The target is a glutathione S-transferase family protein from Alphaproteobacteria. The binding site is a largely helical surface with a short β-strand at one edge.

Target sequence: VQDGETIMVESIAILEYLLARHGSGSLAVAPDDPVFASYLQFLHLGEAGLAGPMNTVIVGRQLAPEAERDARVTCWALETFESRLGLVIRRLADCPYLAGDRFTAADISVSYALLLGMRTGNYVPGPTERDYLARTTARPAYVRAMESCKATKAWAARSPGL

The starting design was a 68-residue minibinder with four strands and one helix: MEIVEVEITVDDDGEVVVTVTVEDDDGNESTLVVVFPGDDAFVEAIWYLLFFIFSPFRPNPPRVRIRS

Predicted complex (target, then binder):
Amino acid sequence: VQDGETIMVESIAILEYLLARHGSGSLAVAPDDPVFASYLQFLHLGEAGLAGPMNTVIVGRQLAPEAERDARVTCWALETFESRLGLVIRRLADCPYLAGDRFTAADISVSYALLLGMRTGNYVPGPTERDYLARTTARPAYVRAMESCKATKAWAARSPGL
Amino acid sequence: MEIVEVEITVDDDGEVVVTVTVEDDDGNESTLVVVFPGDDAFVEAIWYLLFFIFSPFRPNPPRVRIRS
Repeated sequence: VQDGETIMVESIAILEYLLARHGSGSLAVAPDDPVFASYLQFLHLGEAGLAGPMNTVIVGRQLAPEAERDARVTCWALETFESRLGLVIRRLADCPYLAGDRFTAADISVSYALLLGMRTGNYVPGPTERDYLARTTARPAYVRAMESCKATKAWAARSPGL
Repeated sequence: MEIVEVEITVDDDGEVVVTVTVEDDDGNESTLVVVFPGDDAFVEAIWYLLFFIFSPFRPNPPRVRIRS
């Protein structure tokens, strides 16, 4: 529908919008579902409690000019990440996924944040998180999405004027 | 190279098309279209958006235009 044009920022807001307007419902949890609070919590924790703090760690260790790095701020960010990771680990002791027995957008949000920390060398998963990420990243949609990301990065690196 | 615009189109059959516009340091724009067909296109596109489009280090996030 031509009238459906929307302009947004914020990754979790965009994810929630797409799920509410265009999703099949299989990735979301209805408000009256007993696991809705867990779903909502972890959907938002992925960005606010894990990826955001990890971004601060990455900047403080790797990206900021060395003279501008603040060890105290970096340490606080890492402690925040680790505290929130504790919540993920405790939930995964009871369920294979963060909202229970099925994969939802909450798992996408948190998996992204953990993978960010791993790929930048700032987080090493323990056995629980490793097994969890094996479940979420073995899915065909994830594998194909990563292939598309690689192709797009190769395209961007070869563009004239770059 | 900077991502300046992302357009997401979702059709009635669930196919997701992501159009990415990037700008180089000279102001030249280039566009790439990525198509996610099939039964899990929505999940695939969400992963792609998170890992490629939403950079944690972009102070000016790209505009995301969503059409259905």

All structures and binding outcomes here came from computational prediction, and none was measured in an experiment. Each mutant was built on the parent sequence, meaning the best design up to that point, and compared with it. Edited positions always belong to the binder.

## Mutant 1: positions 46 and 52

The helix edits I46->M and F52->E gave a better predicted binder. Methionine kept the isoleucine's contacts with the target's L15 and I108. F52 had lain against the target's T152 and K153, whereas glutamate formed a salt bridge with K153 and touched C149 and T152. An acid plausibly suited that lysine-bearing patch, although neither edit was tested alone. This mutant became the parent sequence.

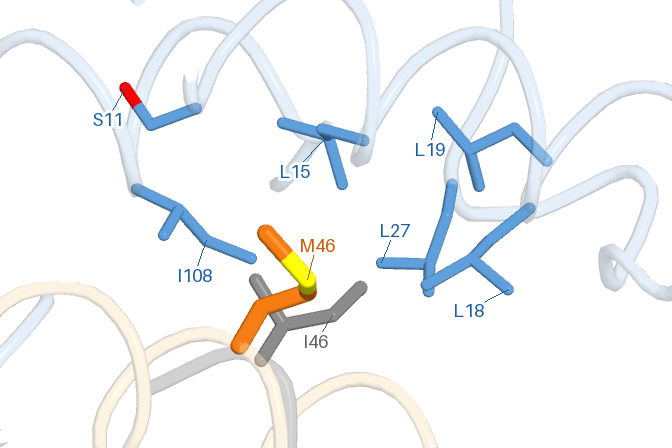
I46->M near the target's L15, L18 and I108, with the old side chain gray, the new one orange and target residues blue. Each close-up shows one of several predicted models, with close polar atoms joined by dashes; some don't hold up in repeat predictions, and the text doesn't count them.

## Mutant 2: positions 32 and 44

L32->R in strand 3 and E44->D in the helix were predicted to destabilize the complex. L32 had rested on the target's T152 and W155, while arginine lay against the target's K150, bringing two positive charges together. The shorter acid at 44 retained its salt bridge to the target's R144, so losing the leucine's contacts seemed the likelier cost.

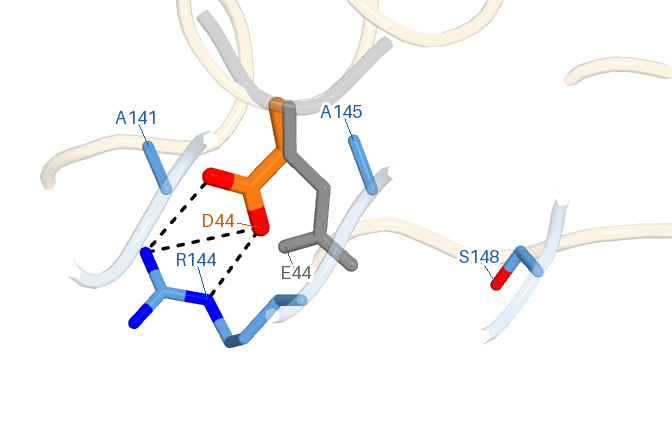
E44->D beside the target's A141, R144 and A145.

## Mutant 3: positions 24 and 52

With D24->F in strand 2 and E52->P in the helix, predicted binding was essentially unchanged. Phenylalanine extended the aspartate's contact with the target's G161 to S159 and P160. Proline touched only the target's C149, giving up the K153 salt bridge. The changes may have offset each other, or both may have mattered little. Neither was kept.

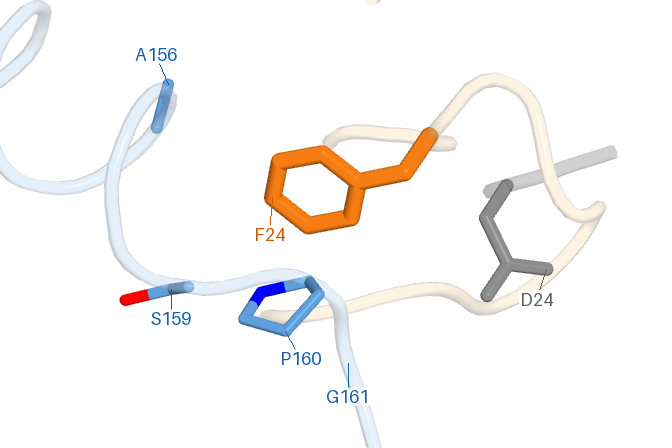
D24->F near the target's S159, P160 and G161.

## Mutant 4: positions 8, 40, 46 and 52

I8->L in strand 1, D40->E in a loop, and M46->K and E52->D in the helix were expected to hurt badly. The binder could no longer be placed reliably. Three edits were conservative, but the lysine put a charge where methionine had met the target's nonpolar L15 and I108, making it the main suspect.

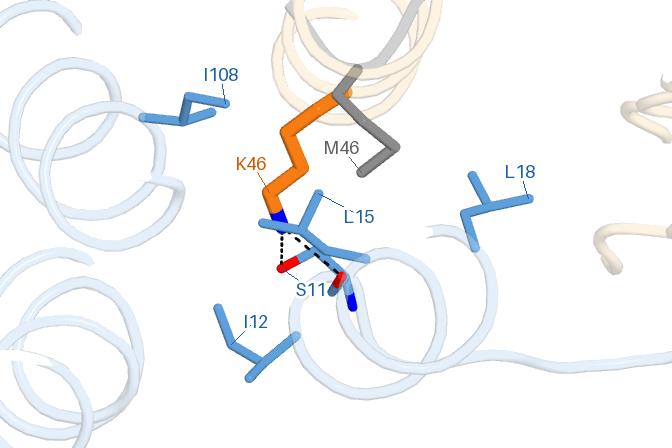
M46->K with the target's L15, L18 and I108.

## Mutant 5: positions 10 and 65

The modelled interface deteriorated with V10->M in strand 1 and R65->A in strand 4. Methionine touched the target's H22 as valine had. R65 had only grazed the target's T6 and I7, and alanine sat against its E5. Farther away, the binder's E52 lost its salt bridge to the target's K153. The local contacts did not explain the decline.

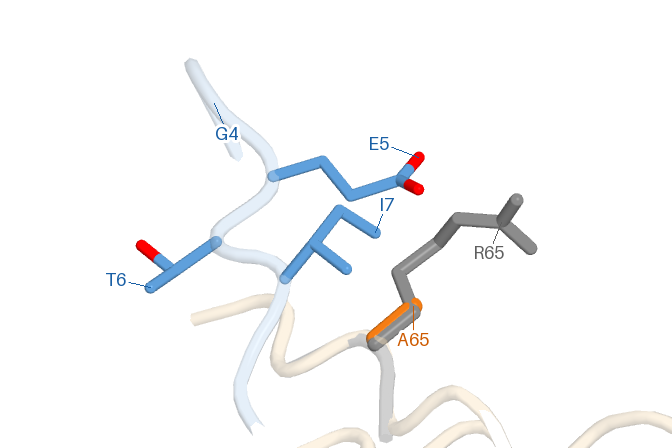
R65->A alongside the target's E5, T6 and I7.

## Mutant 6: positions 32 and 65

A poorer predicted binder resulted from the strand edits L32->W and R65->Q. Glutamine gained a hydrogen bond to the target's E5. Tryptophan, however, lay on the target's K150 in place of T152 and W155, and the binder's V22 also left W155. The large ring may have fitted this patch less well than leucine.

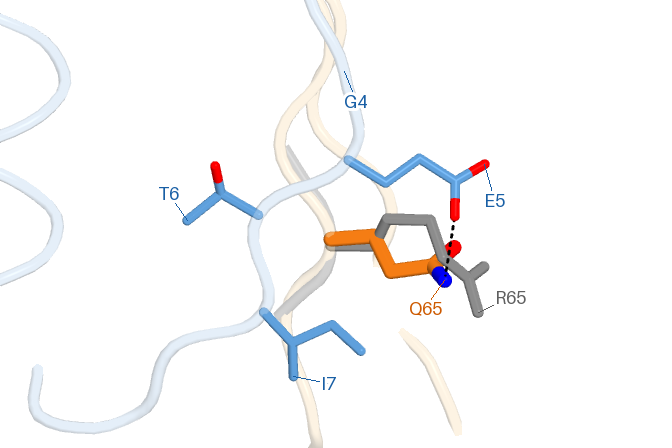
R65->Q next to the target's E5, T6 and I7.

## Mutant 7: positions 44, 51, 64 and 67

E44->R and F51->D in the helix, with V64->L and R67->L in strand 4, were predicted to destabilize the complex severely. No dependable binding position emerged. Arginine at 44 replaced a salt-bridge partner of the target's R144 with a like charge. Aspartate at 51 replaced a ring nestled among the target's Y112, L115, Y142 and M146. Either could have been enough.

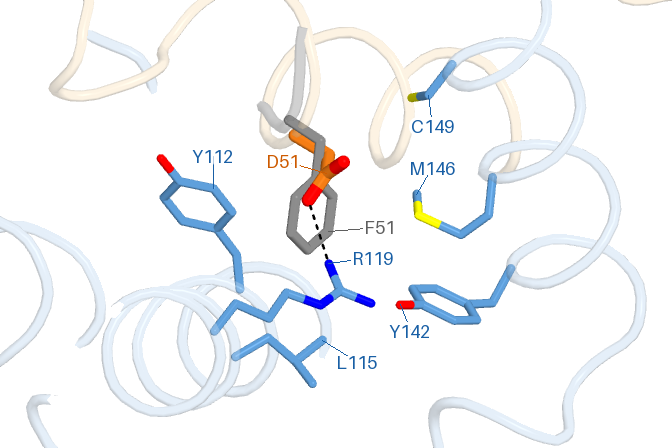
F51->D among the target's Y112, L115, Y142 and M146.

## Mutant 8: positions 10, 36, 66 and 67

The mutant carrying V10->A, F36->S, I66->A and R67->Q, all in strands, was expected to be a weaker binder. The smaller residues at 10 and 36 lost the target's H22 and S148, respectively. I66 had made a backbone hydrogen bond to the target's T6 and nonpolar contacts with M8, Y17 and L18, none of which alanine retained. Position 67 stayed marginal. Lost packing was the probable cause.

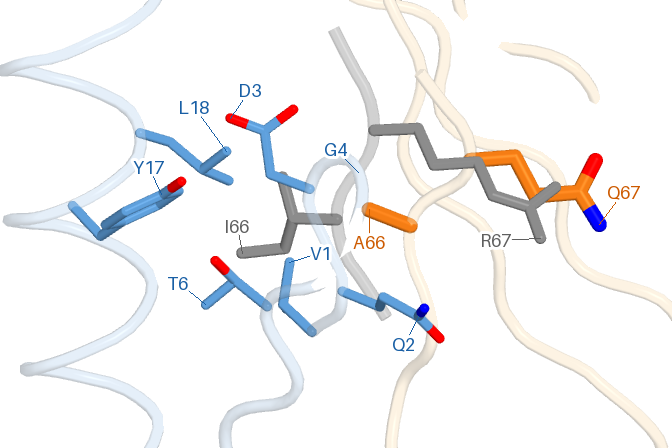
I66->A and R67->Q near the target's G4, T6, Y17 and L18.

## Mutant 9: positions 30, 32, 44 and 50

S30->P and L32->K in strand 3, plus E44->D and L50->W in the helix, made a far poorer predicted binder. Proline lost the serine's faint contacts, lysine kept the target's W155 but not T152, and aspartate still paired with its R144. L50 had touched the target's I108 and Y112; tryptophan also reached S11, I12, L15 and S109 and hydrogen-bonded to E47. The extra bulk may have crowded the helix, or proline may have disturbed its strand.

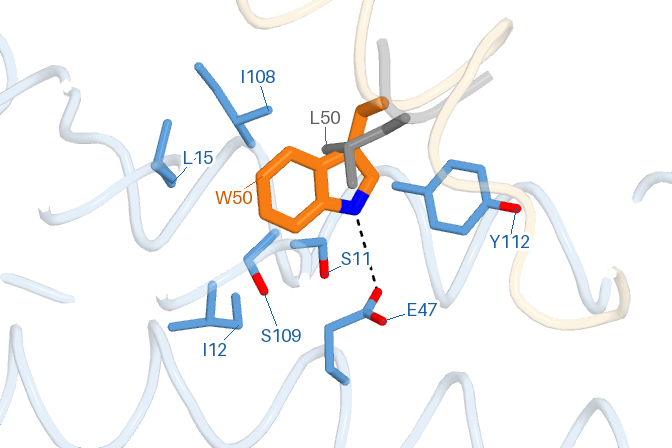
L50->W among the target's S11, L15, E47, I108 and Y112.

## Mutant 10: positions 1, 36, 64 and 67

M1->Q at the N-terminus and the strand edits F36->Y, V64->A and R67->Y were together expected to hurt. Positions 1 and 36 lost the target's P160 and S148, respectively, while tyrosine at 67 gained contact with its E5. Alanine preserved the valine's backbone hydrogen bond to the target's M8 and contact with I14, though with less nonpolar surface. No single cause stood out.

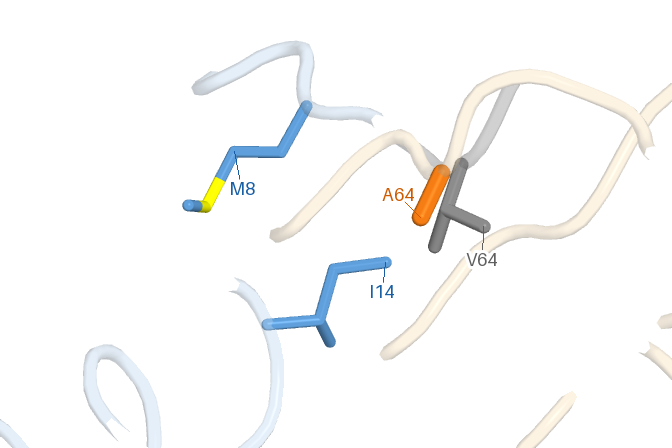
V64->A with the target's M8 and I14.

## Mutant 11: positions 8 and 64

I8->V in strand 1 and V64->L in strand 4 caused the modelled interface to deteriorate. The shorter residue at 8 hardly reached the target's L18, on which isoleucine had rested. Leucine at 64 kept both the hydrogen bond to the target's M8 and the I14 contact. Looser packing at 8, or leucine's lower preference for strands, might account for the result.

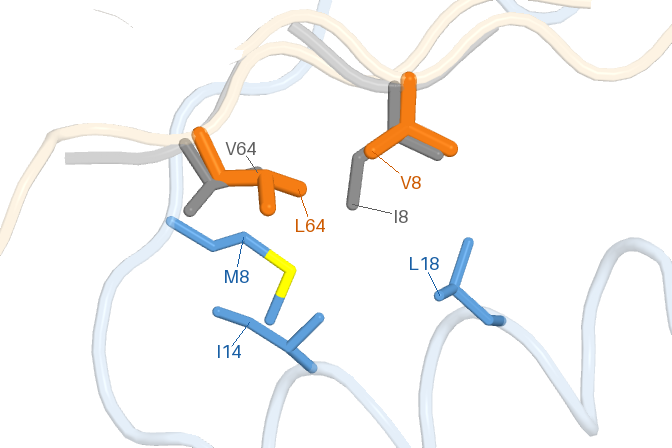
V64->L and I8->V near the target's M8, I14 and L18.

## Mutant 12: positions 52 and 65

Combining E52->W in the helix with R65->H in strand 4 produced a poorer predicted binder. Histidine hydrogen-bonded to the target's E5 and touched I7 more fully than arginine had. Tryptophan lay on the target's T152 and K153 without a salt bridge, much like the original phenylalanine, suggesting that a large aromatic group suited this spot less well than glutamate.

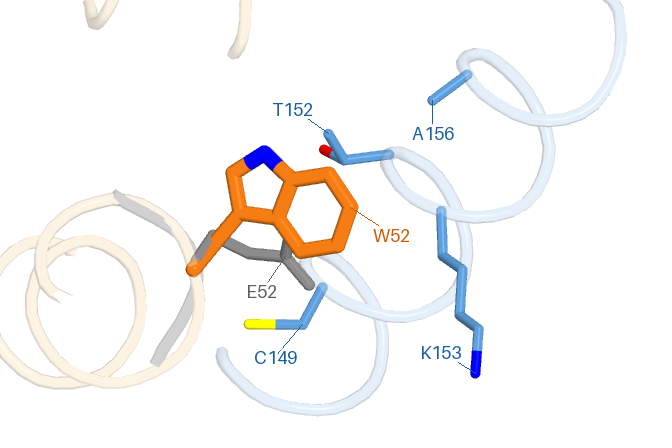
E52->W beside the target's C149, T152 and K153.

## Mutant 13: positions 46 and 66

M46->L in the helix and I66->L in strand 4 left the modelled interface about as good as before. Leucine at 46 kept the target's L15 and I108 and added L19. Leucine at 66 retained the backbone bond to the target's T6 and contacts with M8 and Y17, but lost L18. Both positions apparently tolerated similar-sized nonpolar residues. The parent sequence was retained.

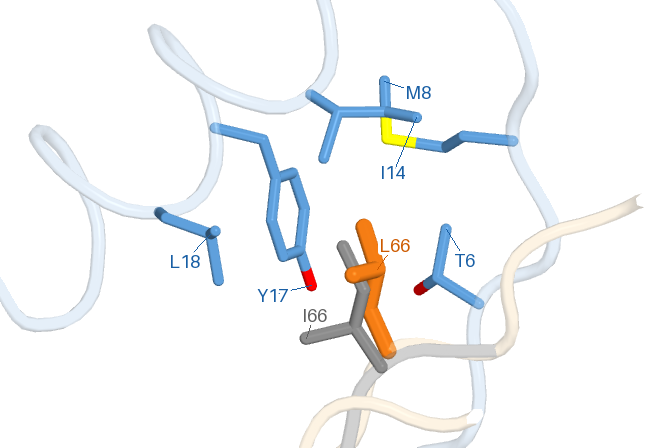
I66->L near the target's T6, M8, Y17 and L18.

## Mutant 14: positions 10, 46, 55 and 63

V10->I in strand 1, M46->I in the helix and the loop edits S55->N and R63->P were predicted to stabilize the complex. Position 10 still touched the target's H22, and 46, back to its starting residue, still met L15 and I108. Neither residue at binder position 55 made a lasting contact. Proline only brushed the target's strand, where arginine had touched I7 and V9. The contacts did not explain the gain, though proline may have stiffened the approach to strand 4. All four edits entered the parent sequence.

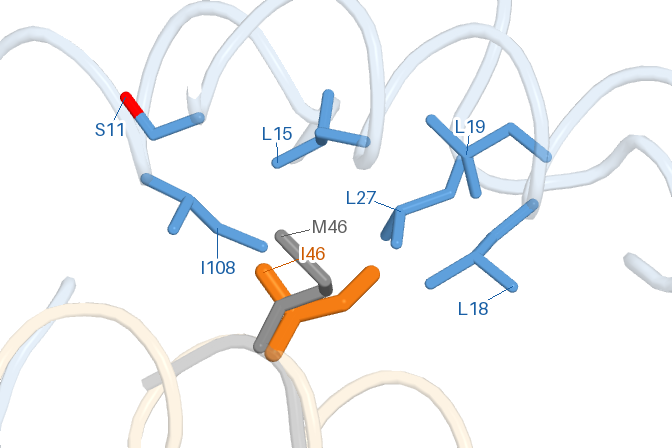
M46->I near the target's L15, L18 and I108.

## Mutant 15: positions 8, 47, 48 and 65

I8->Q and R65->Y in the strands, with W47->A and Y48->W in the helix, yielded what was expected to be a much weaker binder. Its placement became uncertain. W47 had filled the space among the target's I108, S111, Y142 and A145, which alanine would leave largely empty. The edits also put at risk Y48's hydrogen bond to the target's T152 and removed the arginine that now paired with its E5, so the cause could not be isolated.

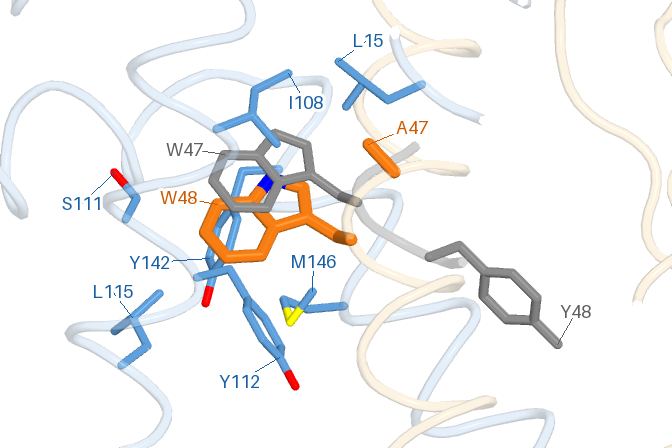
Y48->W and W47->A, laid onto the earlier design's pose, near the target's I108, S111, Y112 and Y142.

## Mutant 16: positions 40 and 44

The modelled interface deteriorated sharply with D40->Y in the loop before the helix and E44->I within it. The prediction offered no trustworthy arrangement of the two chains. Both acids had formed salt bridges with the target's R144, and neither replacement could do so, suggesting that this arginine needed an acidic partner.

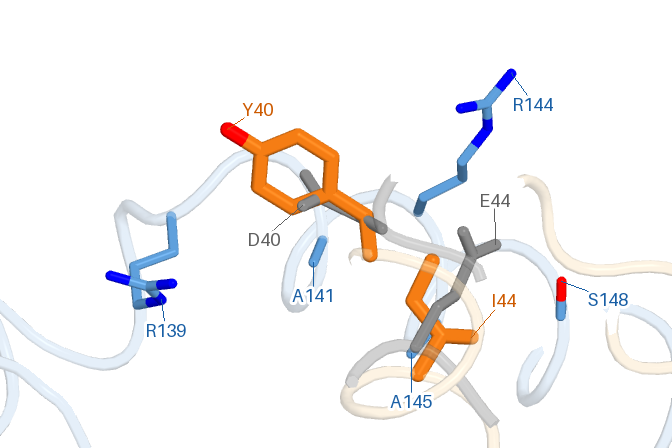
E44->I and D40->Y by the target's A141, R144 and A145.

## Mutant 17: positions 40 and 52

The loop edit D40->F and the helix edit E52->T were expected to hurt. Phenylalanine only skimmed the target's A141 and R144, and threonine kept just T152, so salt bridges to the target's R144 and K153 were both lost. The decline was milder than in mutant 16, perhaps because the binder's E44 remained.

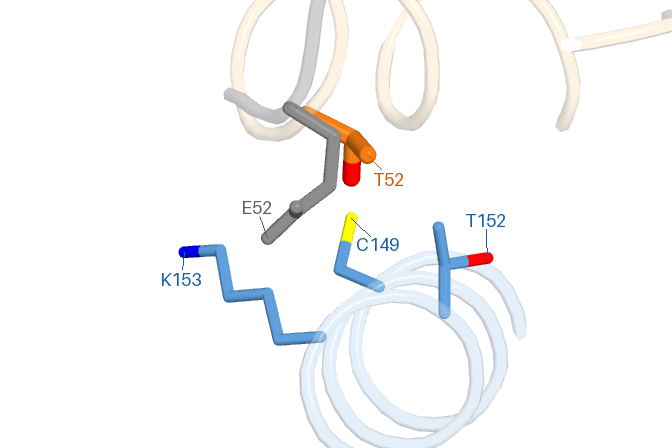
E52->T next to the target's C149, T152 and K153.

## Mutant 18: positions 22 and 42

V22->E in strand 2 and F42->V in the helix gave a much better predicted binder. Glutamate gave up the valine's contact with the target's W155. Valine at 42 kept the target's L18 and H22 but not G23. Meanwhile, the binder's I46 reached the target's L18, F51 reached W155, and E52 hydrogen-bonded to the backbone of K150. The smaller residue at 42 may have let the helix seat differently, though the edits were not separated. Both were carried into the parent sequence.

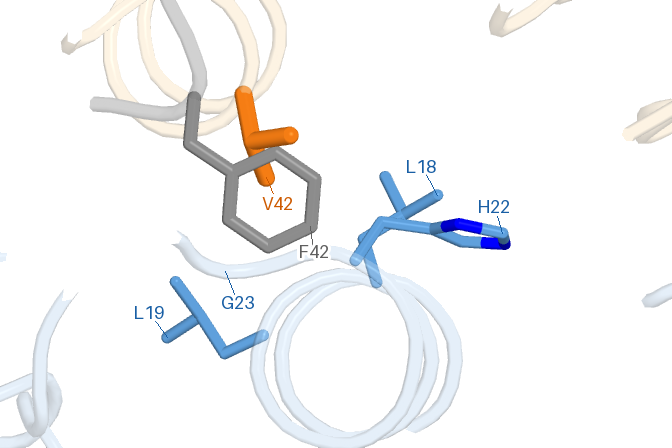
F42->V near the target's L18, L19, H22 and G23.

## Mutant 19: positions 32 and 44

L32->R in strand 3 and E44->D in the helix, the pair from mutant 2, made no appreciable difference to predicted binding. Arginine again touched the target's K150, and aspartate kept the salt bridge to R144. In this parent sequence L32 had no lasting target contact to lose, which may explain the different outcome. The edits were not adopted.

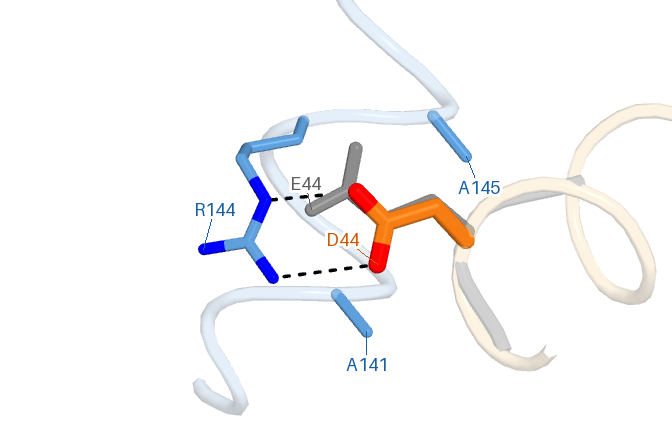
E44->D with the target's A141, R144 and A145.

## What the predictions favored

Mutant 18 was the best design overall, a far better predicted binder than the start, with a confidently modelled interface. Its net edits were V10->I, V22->E, F42->V, F52->E, S55->N and R63->P.

Final sequence: MEIVEVEITIDDDGEVVVTVTEEDDDGNESTLVVVFPGDDAVVEAIWYLLFEIFNPFRPNPPPVRIRS

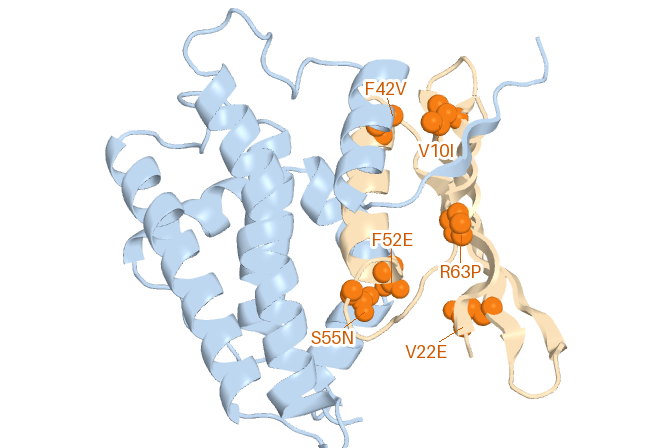
The whole final complex, with the target pale blue, the binder pale orange and side chains that differ from the start as orange spheres.

The predictions favored a nonpolar helix face, with an aliphatic residue at binder position 46 against the target's L15, L18 and L19, and valine at 42 by H22. The binder's W47 sat between the target's I108 and Y142, L50 on Y112, and F51 among Y112, L115, M146 and W155. In the following loop, the binder's F54, P56 and F57 covered target residues including I14, I58 and L63, though they were never varied.

Acids were favored at the margins: binder positions 40 and 44 faced the target's R144, and glutamate at 52 ended up bonded to the backbone of its K150 and A151. Strand 4 paired with the target's M8 and T6 through the backbone of V64 and I66, with isoleucine or leucine serving at 66 and arginines at 65 and 67 facing the target's E5.

Since edits came in groups, the warnings are inferences. The predictions argued against a charge at binder position 46 or 51, alanine at 47 or 66, tryptophan at 50 or 52, and above all leaving the target's R144 without an acidic partner.